Side-chain swaps in a minibinder against a bacterial CENP-V/GFA domain-containing protein

The starting design is an 87-residue minibinder whose loops and strands lie against a bacterial CENP-V/GFA domain-containing protein. All structures and binding changes here are computed predictions, unconfirmed by measurement.

Target sequence: MPSIEGGCLCGDVRYTTTAEPVVVALCHCTHCQRQSGAAYSVNVGVPKGALQFTRGRTQVYADTGGSGQPVYRHFCGRCGSPILSDVVARPTLDWVKAGTLDDTSWVRPTLALWCDSAQPWVEANDMPAGVQTFAQGPKAA

Starting binder: GKEVEASVKALEPQTINFEGKDYRVMFAPMEFENGIYLPARVNGEIVTLQKESETDDSKTFYYKINKDVKLRVILDKDGNLTASIYN

Computed backbone of the complex, before any changes:
């Protein structure tokens, strides 16, 4: 299995996984907007615990998601790069921030979450056919 | 035949042999207020949902693997997944 690798802007945090991505989702929630400084986050879902840190370690911001359950947002303490989110309401997955991947050529979103919170200039998306949009997020697992 | 059926589990790869070829399938059901989204992968590639249908007891998802081969997945109310590969 080819490995997936990535890391933060400054290089202090690096990760790898041989797990296959399960799903790729856009998230328009306002917390993702604030953490990323962008109109939405692009999140690669991998099985919980599949990501192995090969350099450094993340700092964690304990947040609350739209479900009311915790979201632990991992980022590089030096450069601020968001690395992954541990969404407690989705306990089977870890959500890697696609912008930190070394190779993004395979990244193809299939759903868009929290579209009710999207900035007005963002079309639901310019995504390929078959991307499903949701006004809110998924129910707790 | 032209169809092979197997019980499958979420988040676990399963291999289904159909007409002498192996198809490794994987599914990640996600529940929303208005229904269930079922992303699917076959042989490491995302397959696009073509249509879905629903009864009181189950929801059925239809995917295209390639020009000739299709995938049908039934999710029952107990959470069991049944995958069929056919042409």
């Amino acid at each position: 299995m080819p490995s997936i690798e990535g890391g933060c802007l400054c290089g202090d945090v690096r990760y790898t996984t041989t797990a296959e991505p399960v799903v790729v989702a856009l998230c328009h929630c306002t917390h993702c907007q604030r953490q990323s400084g962008a109109a939405y986050s692009v999140n690669v879902g991998v099985p919980k615990g599949a990501l192995q840190f090969t350099r450094g370690r993340t700092q964690v911001y304990a947040d609350t998601g739209g479900s009311g359950q915790p979201v632990y947002r991992h980022f590089c303490g030096r450069c601020g790069s968001p690395i992954l989110s541990d969404v407690v309401a989705r306990p089977t997955l870890d959500w890697v921030k696609a912008g930190t991947l070394d190779d993004t050529s395979w990244v193809r979103p299939t759903l868009a979450l929290w579209c009710d919170s999207a900035q007005p200039w963002v079309e639901a998306n310019d995504m390929p056919a078959g991307v499903q949009t949701f006004a809110q997020g998924p129910k707790a697992a | 035949g032209k169809e092979v059926e197997a019980s499958v589990k979420a988040l676990e790869p399963q291999t289904i042999n159909f007409e002498g070829k192996d198809y490794r399938v994987m599914f990640a059901p996600m529940e929303f207020e208005n229904g269930i989204y079922l992303p699917a992968r076959v042989n490491g590639e995302i397959v696009t949902l073509q249509k879905e249908s629903e009864t009181d007891d189950s929801k059925t998802f239809y995917y295209k693997i390639n020009k000739d081969v299709k995938l049908r997945v039934i999710l029952d109310k107990d959470g069991n997944l049944t995958a069929s590969i056919y042409n």

Binder Leu11, Ala28, Met30 and Pro39 cover a largely nonpolar patch around target Val22 and Val23, while binder Phe32 and Tyr37 meet target Phe134. Binder Arg24 and Glu31 form salt bridges with target Glu20 and Lys139, respectively. Each variant makes one swap in the reference, the best binder so far, and is compared with it.

1. Problem: Binder Glu33, in a loop, grazes target Lys139. How does p.Glu33Asp alter recognition of the target? Solution: Predicted recognition is about the same, and the reference stands. Aspartate rests against target Lys139, keeping a negative charge nearby.

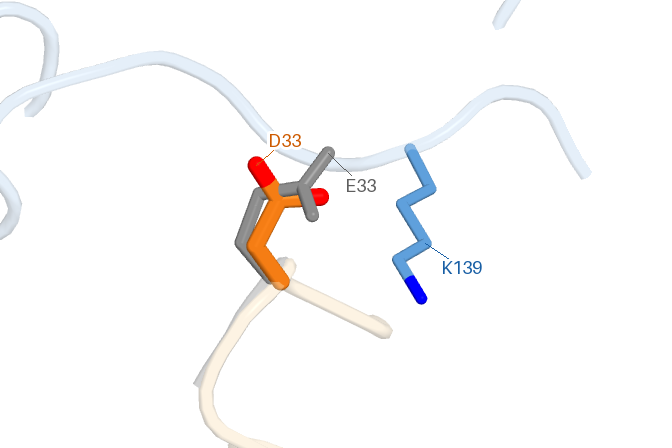
The p.Glu33Asp swap beside target Lys139, with the old side chain gray, the new one orange and target residues blue. Each close-up shows one of several predicted models, with close polar atoms joined by dashes; a bond that most other predictions lack is treated as absent in the text.

2. Problem: Binder Asn17, on strand 2, has no lasting target contact. Does p.Asn17Thr weaken binding? Solution: No, computed binding is essentially unchanged, and Asn17 stays. Threonine makes no lasting contact either, and binder Tyr37 loses its packing against target Thr110 at no evident cost.

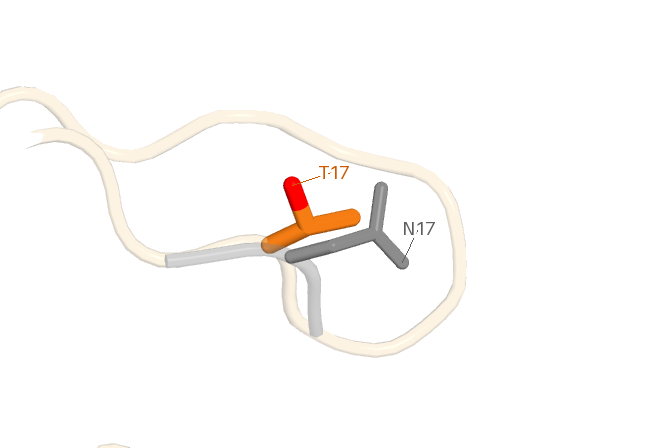
The p.Asn17Thr swap, with no target residue close enough to draw.

3. Problem: Binder Arg41, on strand 4, hydrogen-bonds to the backbone of target Pro21 and lies against target Pro21 and Val22. Is p.Arg41Lys deleterious? Solution: No, it is predicted to be neutral and is not kept. Lysine cannot be placed reliably, so contacts offer no explanation.

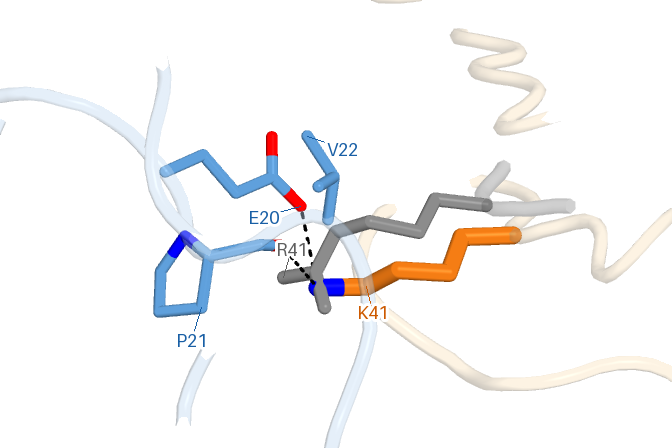
The p.Arg41Lys swap near target Glu20, Pro21 and Val22.

4. Problem: Binder loop residue Glu31 holds target Lys139 through packing, a salt bridge and a hydrogen bond between backbones. Which way does binding move with p.Glu31Asp? Solution: Downward in the prediction, so Glu31 stays. The new geometry is uncertain, but aspartate may be too short to make these contacts together.

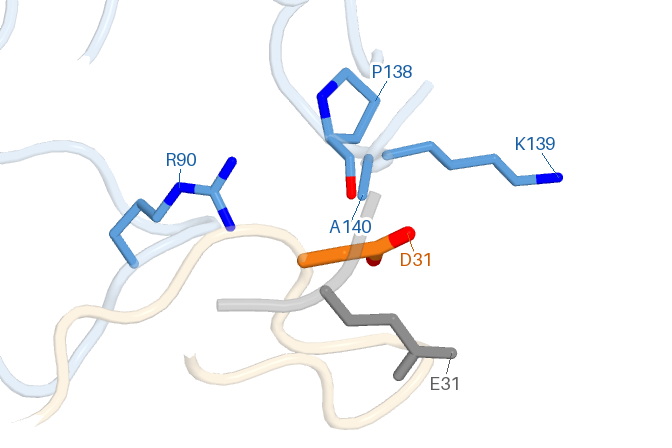
The p.Glu31Asp swap near target Arg90, Pro138 and Lys139.

5. Problem: Binder Arg41 touches target Val22 and bonds to the backbone of target Pro21. Would p.Arg41Asn make binding worse or better? Solution: Better, as modelled, and this variant becomes the reference. Asparagine keeps the hydrogen bond without the packing. Binder Leu11, Met26 and Met30 gain contacts with target Leu93, Glu20 and Pro138, respectively, though binder Met30 and Tyr37 lose others. A compact amide may let the interface settle differently.

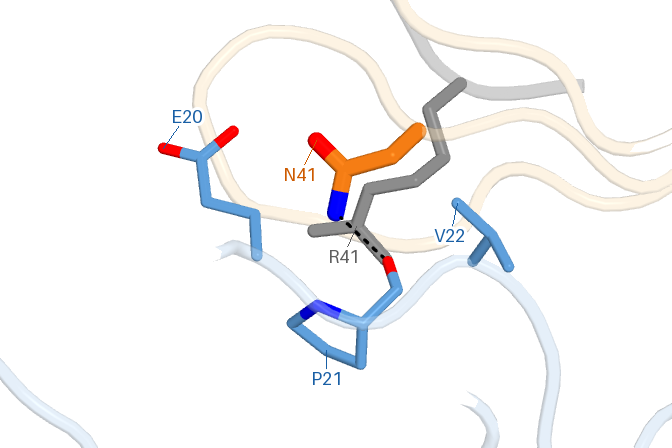
The p.Arg41Asn swap near target Glu20, Pro21 and Val22.

6. Problem: Binder Ile46, on strand 5, now sits against target Pro21, Val22 and Val23. How does p.Ile46Phe alter recognition? Solution: Predicted recognition worsens, and Ile46 stays. The ring additionally reaches target Val24, but among other shifts binder Met30 leaves target Leu111 and Pro138. The extra bulk may disturb better packing elsewhere.

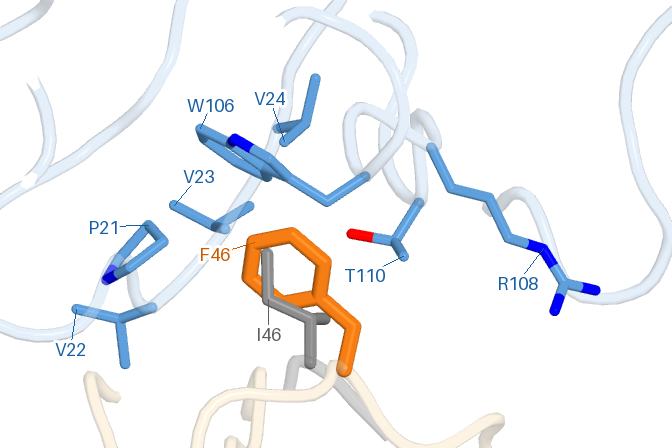
The p.Ile46Phe swap near target Pro21 through Val24 and Trp106.

7. Problem: Binder Glu33 now rests against target Lys139. Does p.Glu33Asp weaken binding in this setting? Solution: No, predicted binding holds level, and the reference stands. Aspartate keeps the contact, suggesting that length matters less here than at binder position 31.

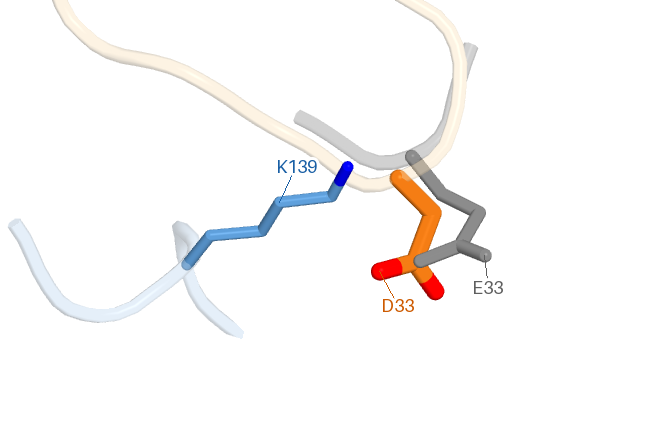
The p.Glu33Asp swap beside target Lys139.

8. Problem: Binder loop residue Tyr37 hydrogen-bonds to target Thr110 and touches target Leu111 and Gln132. Is p.Tyr37Asp deleterious? Solution: Yes, it is predicted to be, so Tyr37 stays. Aspartate keeps the packing but not the hydrogen bonds, and binder Glu31 loses its salt bridge. A new bond from binder Glu52 to target Gln132 apparently fails to compensate.

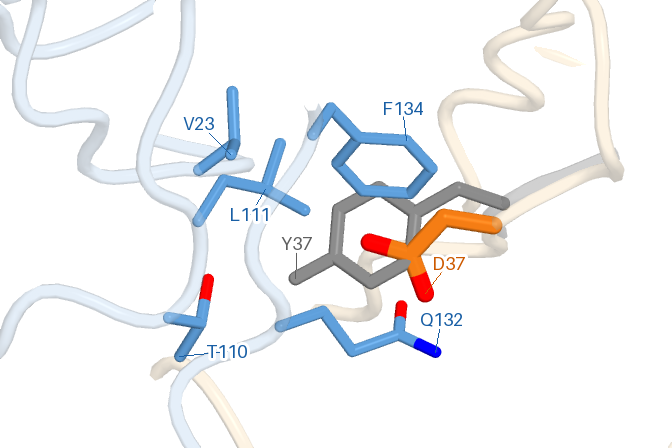
The p.Tyr37Asp swap near target Thr110, Leu111 and Gln132.

9. Problem: Binder Pro39, on strand 4, nestles against target Val23. Which way does binding move with p.Pro39Arg? Solution: Sharply downward in the prediction, and Pro39 stays. No dependable placement emerges, but a long, charged side chain probably suits this nonpolar spot poorly.

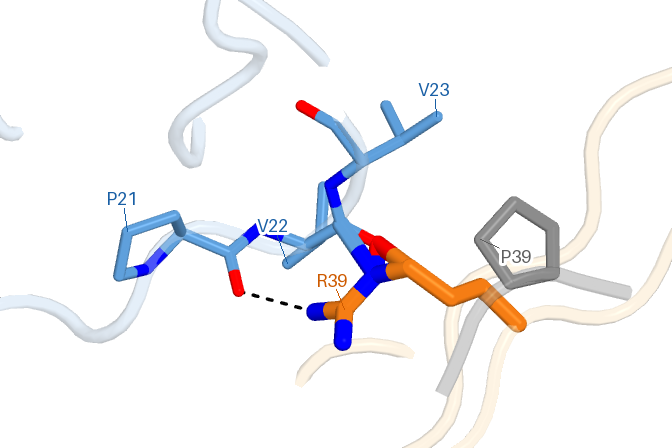
The p.Pro39Arg swap near target Pro21, Val22 and Val23.

10. Problem: Binder Thr48, on strand 5, just brushes target Gly130. Would p.Thr48Ser make binding worse or better? Solution: Neither, as computed, so the reference stands. Serine only skims target Thr110, and both small side chains seem to contribute little.

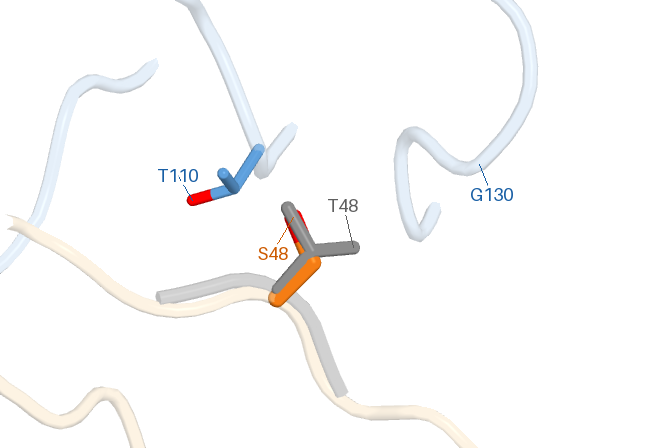
The p.Thr48Ser swap near target Thr110 and Gly130.

11. Problem: Binder Asn41 bonds to the backbone of target Pro21. How does p.Asn41His alter recognition? Solution: Predicted recognition worsens greatly, and Asn41 stays. Histidine's placement is uncertain. Its rigid ring may fit badly where a small amide or a flexible arginine or lysine can be accommodated.

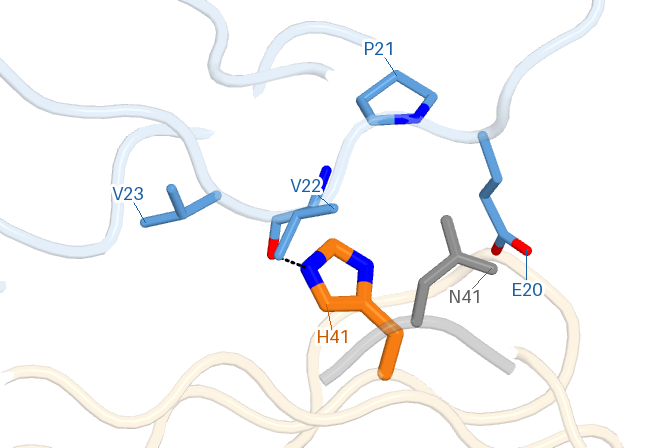
The p.Asn41His swap near target Glu20 through Val23.

12. Problem: Binder loop residue Asn34 has no persistent target contact. Does p.Asn34Glu weaken binding? Solution: No, predicted binding strengthens, and this variant becomes the reference. Glutamate touches target Phe134 and hydrogen-bonds to the backbone of target Ala135, while binder Tyr37 regains target Phe134. The longer side chain probably brings an acceptor within reach of that backbone.

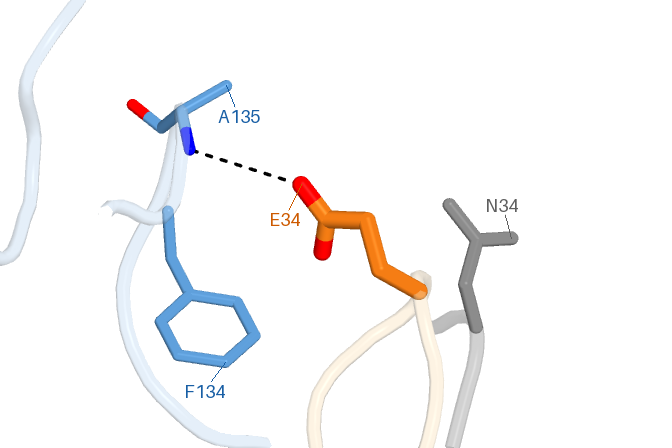
The p.Asn34Glu swap near target Phe134 and Ala135.

13. Problem: Binder loop residue Met30 lies among target Trp95, Leu111 and Pro138. Is p.Met30Glu deleterious? Solution: Yes, severely so in the prediction, and Met30 stays. Glutamate trades those contacts for a salt bridge with target Arg90, which likely cannot repay the lost hydrophobic packing.

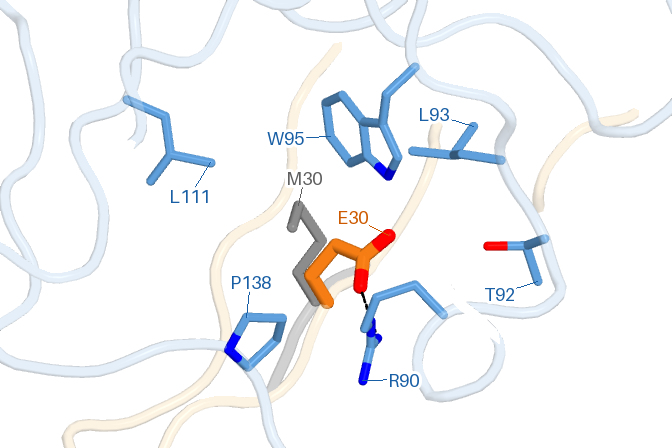
The p.Met30Glu swap near target Arg90, Trp95, Leu111 and Pro138.

14. Problem: Binder Arg24, on strand 3, forms a salt bridge with target Glu20. Which way does binding move with p.Arg24Lys? Solution: Predicted binding stays flat, and Arg24 remains. Lysine hardly reaches target Glu20, suggesting that the bridge adds little.

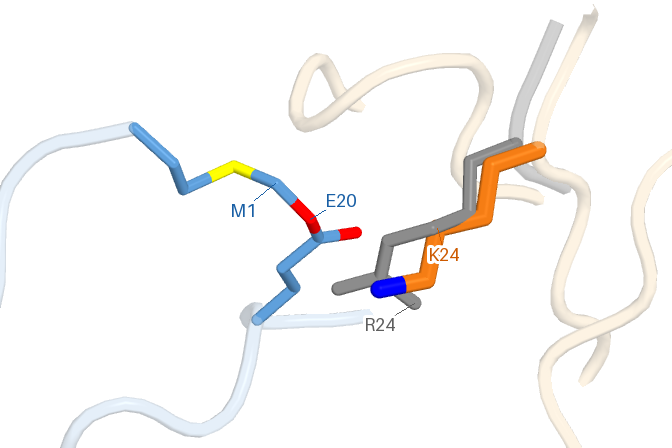
The p.Arg24Lys swap near target Met1 and Glu20.

15. Problem: Binder Thr48 makes only glancing contact with target Arg108 and Gly130. Would p.Thr48Leu make binding worse or better? Solution: Far better, as modelled, and this variant becomes the reference. Leucine fits against target Leu111 and Gln132, and binder Ile46 gains target Val24 and Trp106. Burying more nonpolar surface plausibly outweighs the contacts lost by binder Phe32, Glu34 and Tyr37.

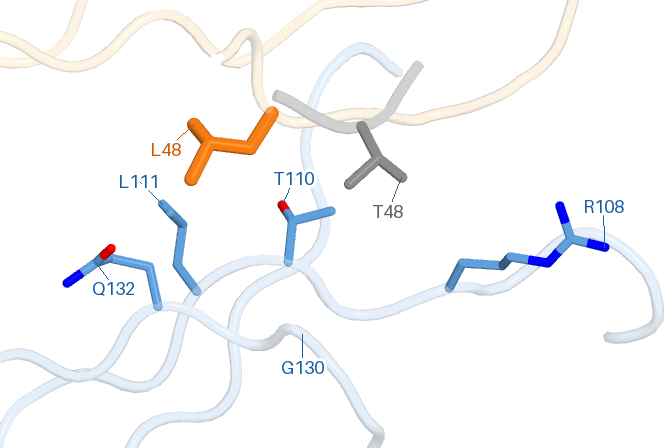
The p.Thr48Leu swap near target Arg108, Leu111, Gly130 and Gln132.

16. Problem: Binder loop residue Ala28 touches target Val22. How does p.Ala28Val alter recognition? Solution: Predicted recognition is much the same, and Ala28 stays. Valine also reaches target Val23, and binder Leu11 and Ile46 gain target Val22. Binder Ile46 loses target Trp106, however, so the changes may cancel.

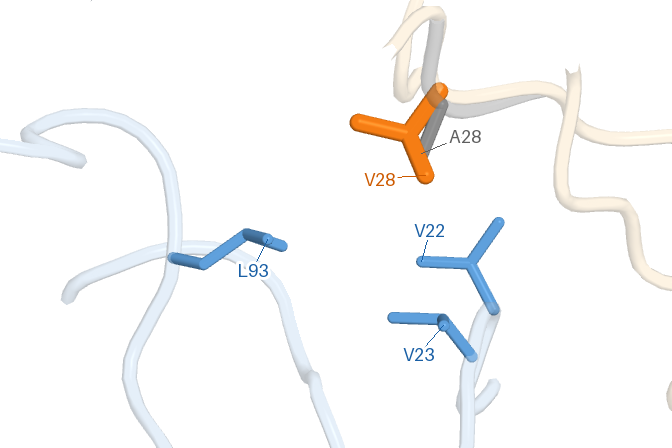
The p.Ala28Val swap near target Val22, Val23 and Leu93.

17. Problem: Binder Ile46 contacts target Pro21, Val23, Val24 and Trp106. Does p.Ile46Glu weaken binding? Solution: Yes, predicted binding is weaker, and Ile46 stays. Glutamate keeps only target Val24 and Trp106. Despite contacts gained elsewhere, a charge is probably costly on this hydrophobic surface.

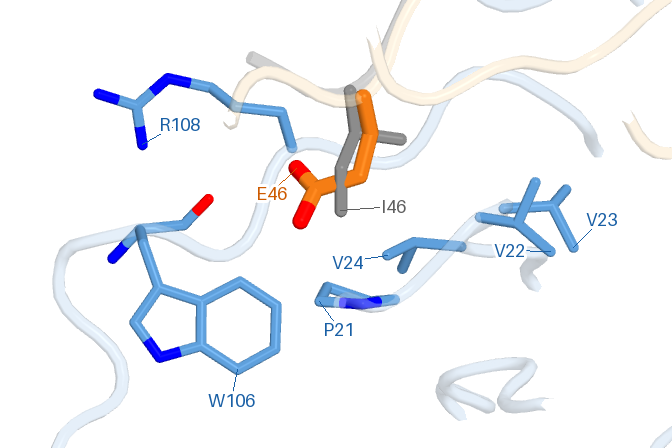
The p.Ile46Glu swap near target Pro21 through Val24 and Trp106.

18. Problem: Binder loop residue Leu11 leans on target Thr92 and Leu93. Is p.Leu11Phe deleterious? Solution: No, it is computed to be neutral, and Leu11 stays. Phenylalanine meets the same partners, so the site appears to tolerate a ring without rewarding it.

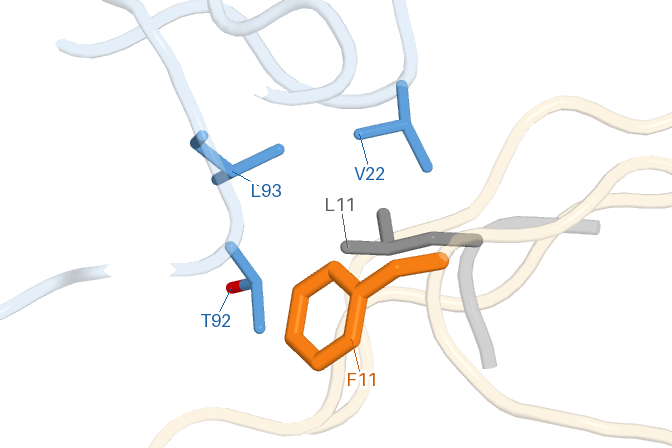
The p.Leu11Phe swap near target Val22, Thr92 and Leu93.

19. Problem: Binder Arg24 now lies against target Glu20 as well as pairing with its charge. Which way does binding move with p.Arg24Lys? Solution: Essentially nowhere in the prediction, and the reference stands. Lysine only grazes target Met1 and Glu20, again suggesting a dispensable salt bridge.

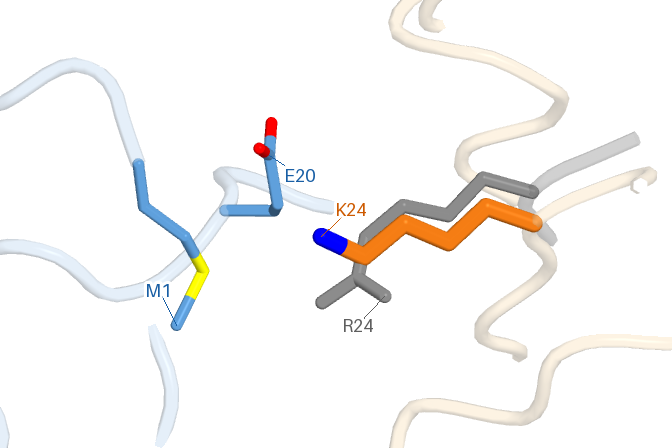
The p.Arg24Lys swap beside target Met1 and Glu20.

The best design overall is variant 15, carrying p.Asn34Glu/p.Arg41Asn/p.Thr48Leu. It is predicted to bind far better than the starting design, and its interface is modelled with confidence.

Final binder: GKEVEASVKALEPQTINFEGKDYRVMFAPMEFEEGIYLPANVNGEIVLLQKESETDDSKTFYYKINKDVKLRVILDKDGNLTASIYN

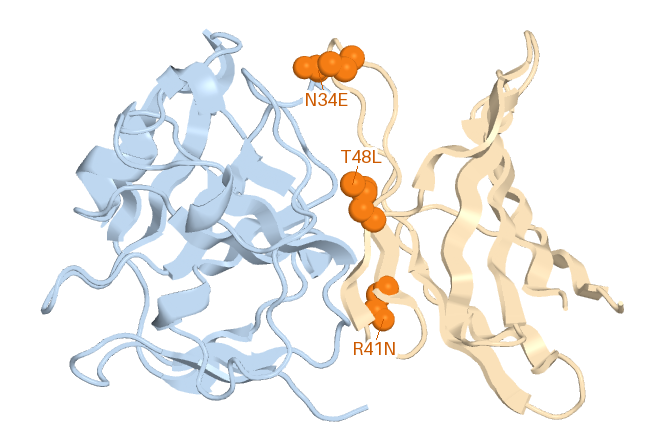
The final complex, with the target pale blue, the binder pale orange and side chains that differ from the start as orange spheres.

For this target, the predictions favor well-fitted nonpolar side chains at the heart of the interface. Binder Met30 covers target Trp95, Leu111 and Pro138, binder Pro39 and Ile46 cover the region around target Val23, and binder Leu48 reaches target Leu111 and Gln132. The aromatic binder residues Phe32 and Tyr37 both meet target Phe134, although no swap tests the former.

Among polar groups, the predictions favor those sized to reach their partners: binder Asn41 at the backbone of target Pro21, and binder Glu31 at target Lys139. Glutamate is also favored at binder position 34, though its contacts are not evident in the final interface. Binder positions 11, 24, 28 and 33 tolerate the conservative swaps tried. The predictions argue against acids at binder positions 30, 37 and 46, arginine at 39, a shorter acid at 31, and aromatic rings at 41 and 46.